Mutations in a minibinder against a bacterial N-acetyltransferase domain-containing protein

Target sequence: MNHILPLRDYIDQIHNGKGYATAAVSLCLKKAFNEIGLHRVEAGVMPRNLPSIRVLEKVGFRHEGLAKTYLKINGTWEDHKIFAITAE

Starting binder sequence: MEEEVRRLLGGIVSPEALEEVLRRVEEARPVLQAMGKILPGVEFNRAELDFEDNKRKYRLRLRFEFPRN

Predicted structure:
């Protein structure tokens, strides 16, 4: 087993964040749905945040709409795409 | 949030159902916060729960939102 990488290096090698983020969010959703009994979780994200959108899509979130001028970020009102996932 | 849930649901659901709803809402908070830490540009502050009140014989769907950090 002298070729087993430390957990930190392993995470870096499986695409620094994307694979980890997908798995971690999926585990959080399993807890939300199966242990807490939530039916639906929503996510709001700026359209230009493509990396996060890809994670949301990989996890199983569905795009449901656009909230125009949803949040003021750094002095500018930013549109957000609204995604959701339901217990199923 | 707790006072709003009590005001909205008090008298509609049993006292036991109300406490269960409140417990689930508060349990959801750290889970939603954890997802926001994993994806810092994403707002995970809204959710819905389904709950059955067997004493009053109906189902409840509660949509709730935590303040942003």
């Amino acid at each position: 087993m002298n070729h087993i990488l430390p957990l930190r290096d392993y995470i870096d090698q499986i695409h620094n964040g994307k694979g980890y983020a997908t798995a971690a969010v999926s585990l959080c959703l399993k807890k939300a749905f199966n242990e807490i009994g939530l039916h639906r979780v929503e996510a709001g994200v700026m359209p230009r945040n493509l990396p996060s959108i890809r994670v949301l899509e990989k996890v199983g979130f569905r795009h449901e709409g656009l909230a125009k001028t949803y949040l003021k970020i750094n002095g500018t009102w930013e549109d957000h795409k609204i995604f959701a996932i339901t217990a199923e | 949030m707790e006072e709003e849930v009590r005001r909205l649901l008090g008298g509609i659901v049993s006292p036991e159902a109300l406490e269960e709803v409140l417990r689930r809402v508060e349990e959801a908070r750290p889970v939603l916060q954890a997802m926001g830490k994993i994806l810092p540009g994403v707002e995970f502050n809204r959710a819905e729960l389904d709950f059955e009140d067997n004493k009053r014989k109906y189902r409840l769907r509660l949509r709730f939102e935590f303040p942003r950090n």

All structures and outcomes described here came from computational predictions assessed at the binding interface, not from measurements.

Scoring of L32->V with L39->A placed the first variant far below the starting design in predicted binding. L32, in the binder's second helix, had packed against target V41, and L39, in the following loop, against target V25 and V55. Neither shorter side chain kept a steady contact, so the loss of nonpolar packing was a likely cause. The starting design remained the running best.

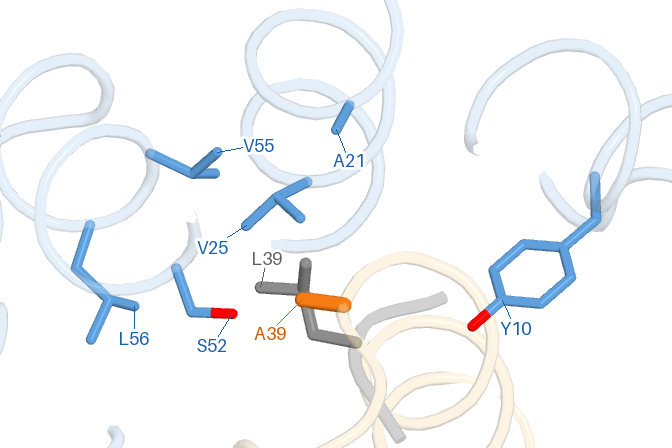
Binder L39->A near target V25, V55 and L56, with the old side chain in gray, the new one in orange and target residues in blue. Each close-up shows one of several predicted models, with close polar atoms joined by dashes; the description keeps to bonds found in a majority of the models.

When L39->V and F64->I were introduced, predicted binding stayed about the same, and neither was kept. Valine at 39 still reached target V55 and exchanged V25 for S52, while the binder's P40 backbone gained hydrogen bonds to target N49 and S52. These contacts may have offset the loss of packing between loop position 64 and target L38. The salt bridge from binder R63 to target E42 also disappeared.

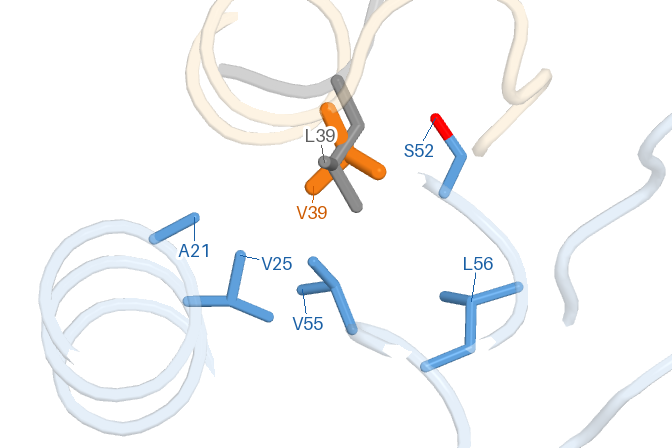
Binder L39->V with target V25, S52 and V55.

Given R24->Y and R63->V, predicted binding dropped sharply. R24, in the second helix, had rested on target I36. R63, in the second strand, had paired with target E42 while lying near the like-charged target R40. The variant could not be placed reliably on the target, and since the previous one had tolerated losing that salt bridge, the old contacts did not explain the drop.

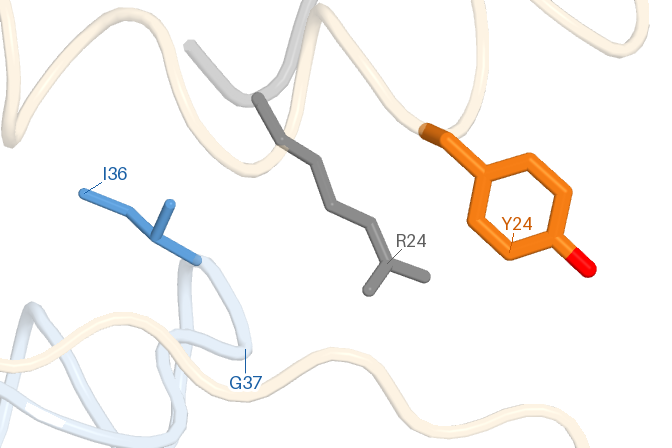
Binder R24->Y, laid onto the earlier design's pose, beside target I36 and G37.

The variant with M35->W and F44->H was predicted to bind much less avidly than the running best. Helix residue M35 had lain against target V25, C28 and L29, and loop residue F44 against target A43, L56 and F61. No dependable bound arrangement emerged. A rigid indole may have crowded the first patch, or a polar imidazole may have suited the second, nonpolar one poorly.

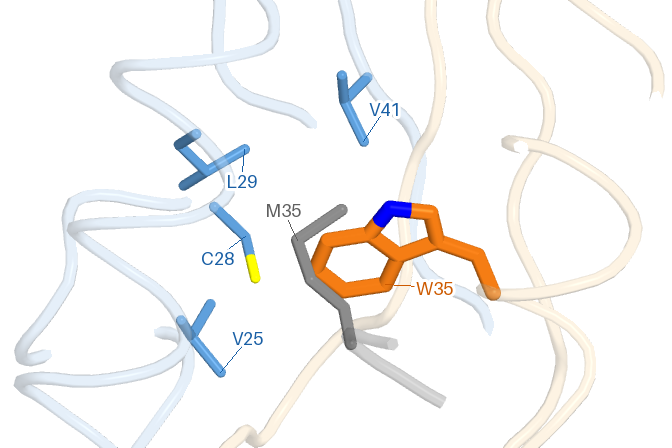
Binder M35->W, laid onto the earlier design's pose, among target V25, C28, L29 and V41.

With E27->T, V42->L and F44->Y, modelled binding went down steeply. Helix position 27 kept its contact with target I36. In the loop, leucine at 42 retained target V45 and L56 but traded A43 for S52, and tyrosine at 44 lost target F61. The salt bridge from binder E48 to target R40 was also lost. Added bulk and a hydroxyl may have disturbed the loop's fit, though no mutation was tested alone.

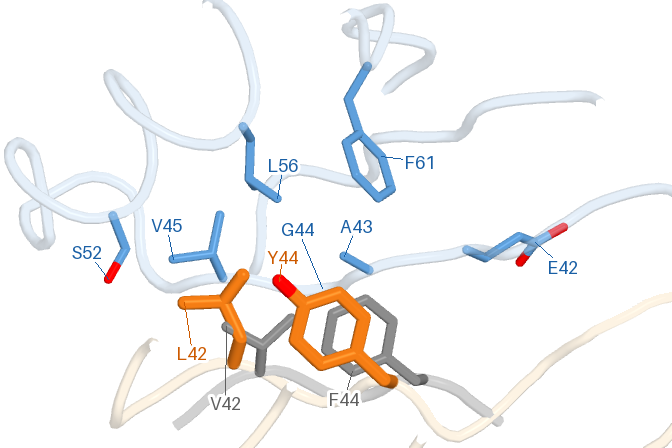
Binder F44->Y and V42->L with target A43, V45, S52, L56 and F61.

G41->L together with R63->T strongly disfavored binding in the prediction. Loop residue G41 had only grazed target G44, V45 and N49, and the variant had no reliable placement on the target. Glycine may have allowed a backbone turn that leucine could not adopt. However, both replacements of R63 had now accompanied an uncertain complex, so that position could also have been responsible.

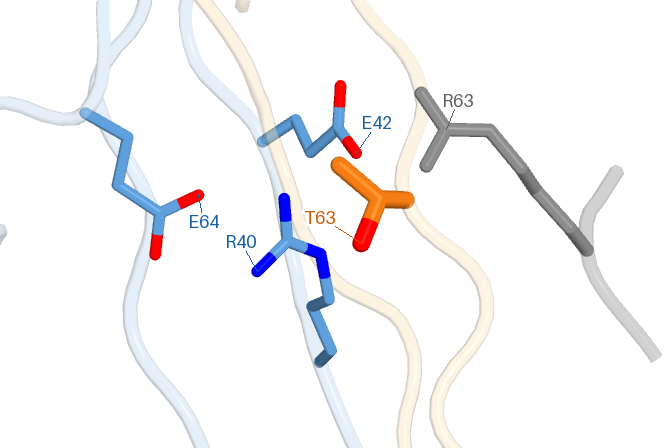
Binder R63->T, laid onto the earlier design's pose, near target R40, E42 and E64.

Scoring put the combination of R24->Y, E27->P and L49->F below the running best in predicted binding. Positions 24 and 27 both still touched target I36, and phenylalanine at 49, in the first strand, added target G37 to its contact with L38. Binder F64 lost target L38, and R63 lost its salt bridge. Proline lacks the backbone NH that a helix uses for hydrogen bonding, so it may have strained the second helix.

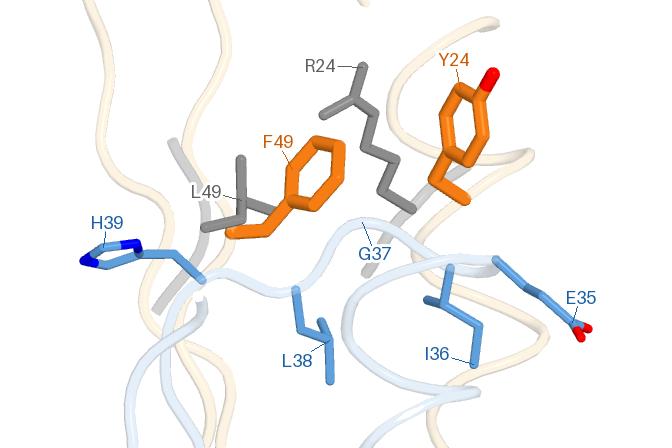
Binder L49->F and R24->Y with target I36, G37 and L38.

Once L8->V, E48->D and F66->I were introduced, predicted binding improved, and this variant became the running best. Position 8 in the first helix and position 66 in a loop had no steady target contact before or after. In the first strand, D48 kept the backbone hydrogen bonds to target H39 and R40. It gave up the salt bridge to R40 but no longer lay close to the negative target E42, which may have eased repulsion. Binder A47 also gained packing on target L38, and R59 a hydrogen bond to target H39. The gain could not be assigned to one mutation.

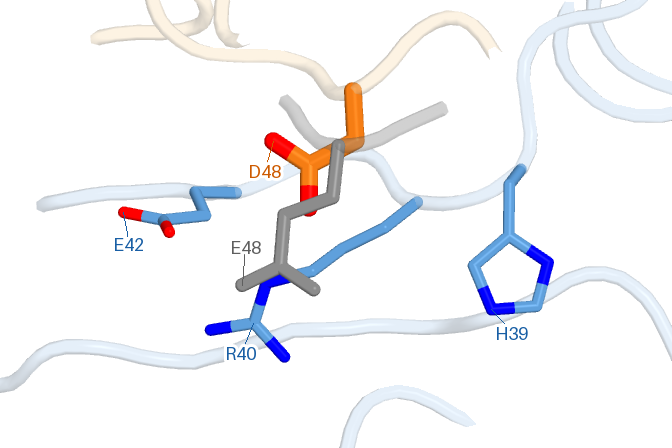
Binder E48->D beside target H39, R40 and E42.

Given E43->V and E65->D, predicted binding rose again, and both were carried forward in the new running best. Valine at loop position 43 kept the backbone hydrogen bond to target G44 but lost the glutamate's packing on target L71. Loop position 65 made no steady contact in either form. Binder R68 gained target I73, while V31 lost target I36 and L32 lost target V41. These contacts did not readily explain the improvement.

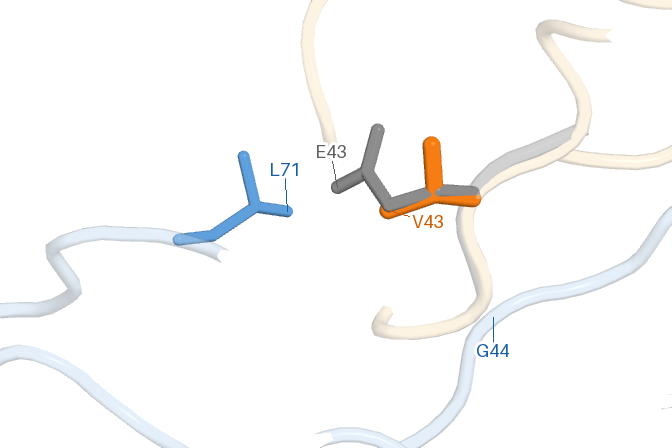
Binder E43->V with target G44 and L71.

The variant carrying V43->D and D48->E was expected to bind about as well as the running best, which stayed unchanged. D43 added packing on target G44 and L71 and a hydrogen bond to target Y70, and E48 restored the salt bridge to target R40. Binder A47, however, lost target L38 and V41. Both mutated positions kept their backbone hydrogen bonds, suggesting that this pairing mattered more than the added side-chain contacts.

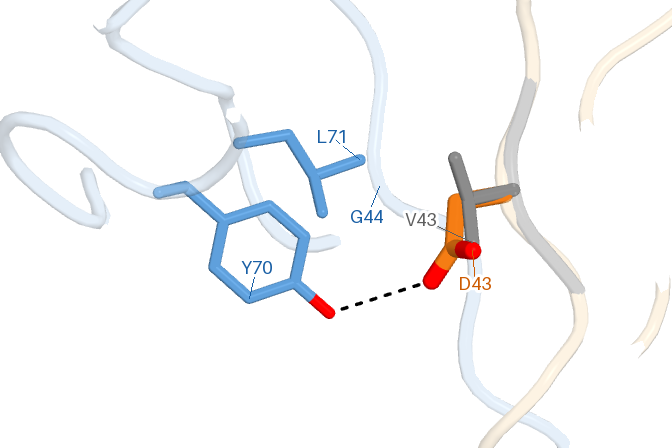
Binder V43->D with target G44, Y70 and L71.

With E27->T, V31->Y and P40->W, computed binding went down. T27 stayed on target I36, and tyrosine at helix position 31 added I36 to its contacts with target C28 and K31. At loop position 40, where proline had only brushed target N49 and S52, the backbone now hydrogen-bonded to both. The added contacts did not account for the decline, although losing proline may have loosened the loop.

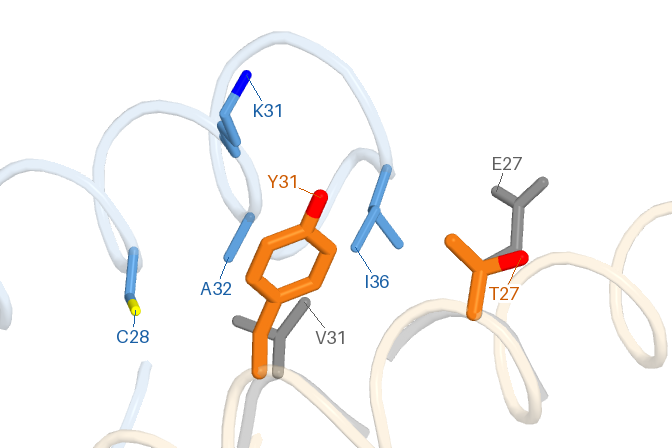
Binder V31->Y and E27->T with target C28, K31 and I36.

Combining V31->A, L39->F and V42->R heavily disfavored predicted binding. A31 lost its packing on target C28 and K31, while F39 kept target V25, V55 and L56 and added S52. R42 lost the valine's contacts with target A43 and V45, making only a backbone hydrogen bond to N49. Binder F44 also lost A43 and took over the backbone pairing with target G44 from V43. The loop appeared to have shifted, perhaps because a long, charged side chain did not suit the nonpolar site at 42.

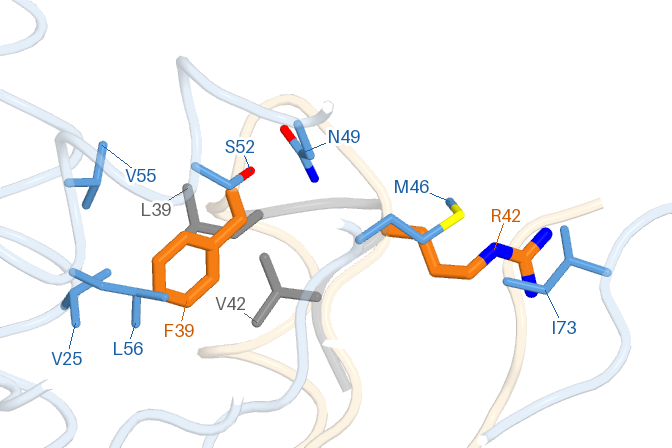
Binder L39->F and V42->R with target V25, N49, S52, V55 and L56.

Scoring of V42->W, A47->W and D48->I placed the variant far below the running best in predicted binding. W42 lost target V45 and W47, in the first strand, lost target V41, whereas I48 preserved the backbone pairing. Binder F44 came away from target L56 and F61, and M35 from target V25. The tryptophans were probably too large for these sites and held neighboring residues off the surface.

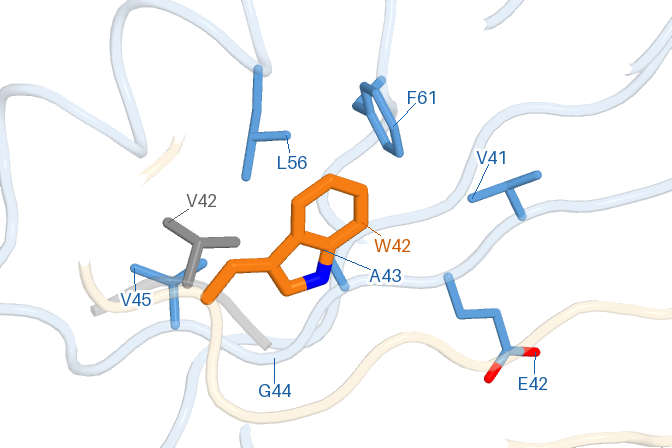
Binder V42->W with target A43, V45, L56 and F61.

When A28->R and A47->N were introduced, predicted binding weakened greatly. Helix residue A28 had packed on target I36 and L38, and arginine kept only L38. Asparagine at 47 hydrogen-bonded to the backbone of target R40 but lost the alanine's packing on target L38 and V41. Both alanines had faced hydrophobic residues, where larger polar groups probably fit poorly and were costly to strip of water.

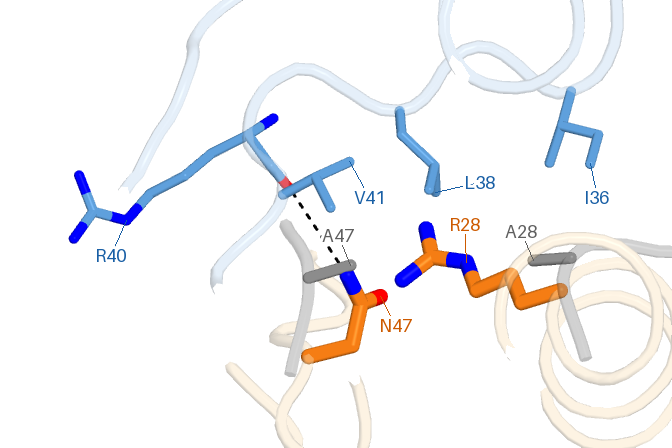
Binder A47->N and A28->R with target I36, L38, R40 and V41.

Given E27->A and L62->M, predicted binding stayed level, and neither was retained. Alanine touched target I36 as glutamate had, suggesting that this contact did not need the carboxylate. Position 62, in the second strand, only skimmed target L38 in either form. Binder V31 regained target I36, while A47 lost target L38.

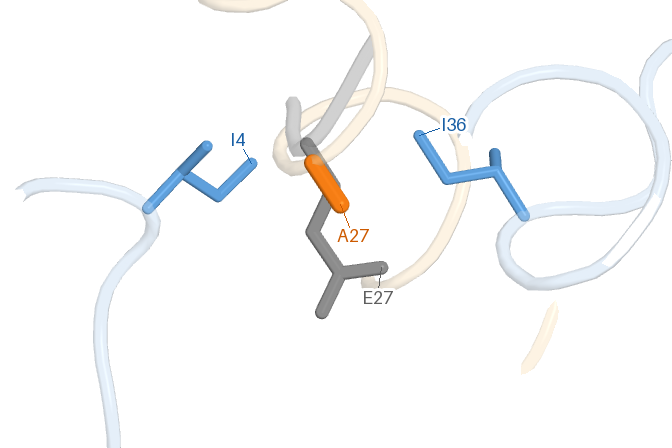
Binder E27->A with target I4 and I36.

The variant with L39->Y and D48->V was predicted to bind less avidly than the running best. Y39 kept target V25 and V55 but lost L56, reaching instead to target A21 and T22, with which it formed hydrogen bonds. V48 kept the backbone pairing, but neighboring binder A47 lost target V41. The new polar bonds may not have made up for the lost nonpolar packing.

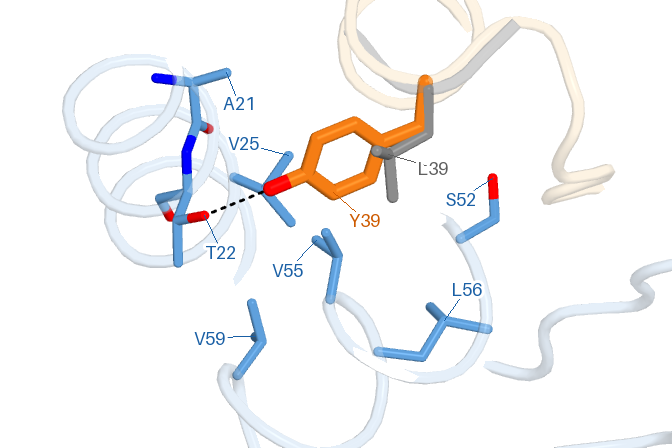
Binder L39->Y with target A21, T22, V25, V55 and L56.

The best design overall carried L8->V, E43->V, E48->D, E65->D and F66->I. It was predicted to bind better than the starting design, and its interface was modelled with confidence.

Final binder sequence: MEEEVRRVLGGIVSPEALEEVLRRVEEARPVLQAMGKILPGVVFNRADLDFEDNKRKYRLRLRFDIPRN

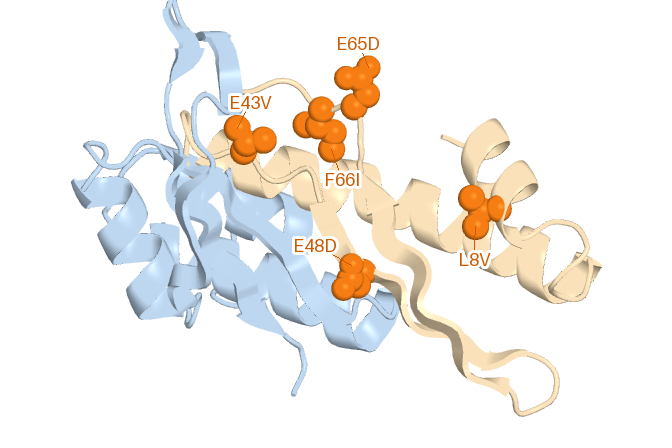
The whole final complex, with the target in pale blue, the binder in pale orange and side chains that differ from the start as orange spheres.

The predictions favored a binder that paired its backbone with the target's strand and covered the adjacent nonpolar surface with closely fitting side chains. Binder positions 43, 46 and 48 supplied the pairing, to target G44, E42, H39 and R40. Valine or aspartate suited 43 and aspartate or glutamate suited 48, and salt bridges to target R40 and E42 appeared dispensable. Binder V31, M35 and I38 covered the target helix around V25 and C28, and the small A28 and A47 fitted against target I36, L38 and V41. In the loop, the predictions favored a medium aliphatic residue at 39, valine at 42 and phenylalanine at 44, facing target A43, V45, V55, L56 and F61.

Because mutations were always combined, the cautions for individual positions remained inferences. The predictions argued against larger or polar residues at 28, 42, 44 and 47, alanine or aromatic residues at 31 and 39, tryptophan at 35, proline within the second helix, and replacing P40, G41 or R63. Extra hydrogen bonds generally did not compensate for lost nonpolar packing.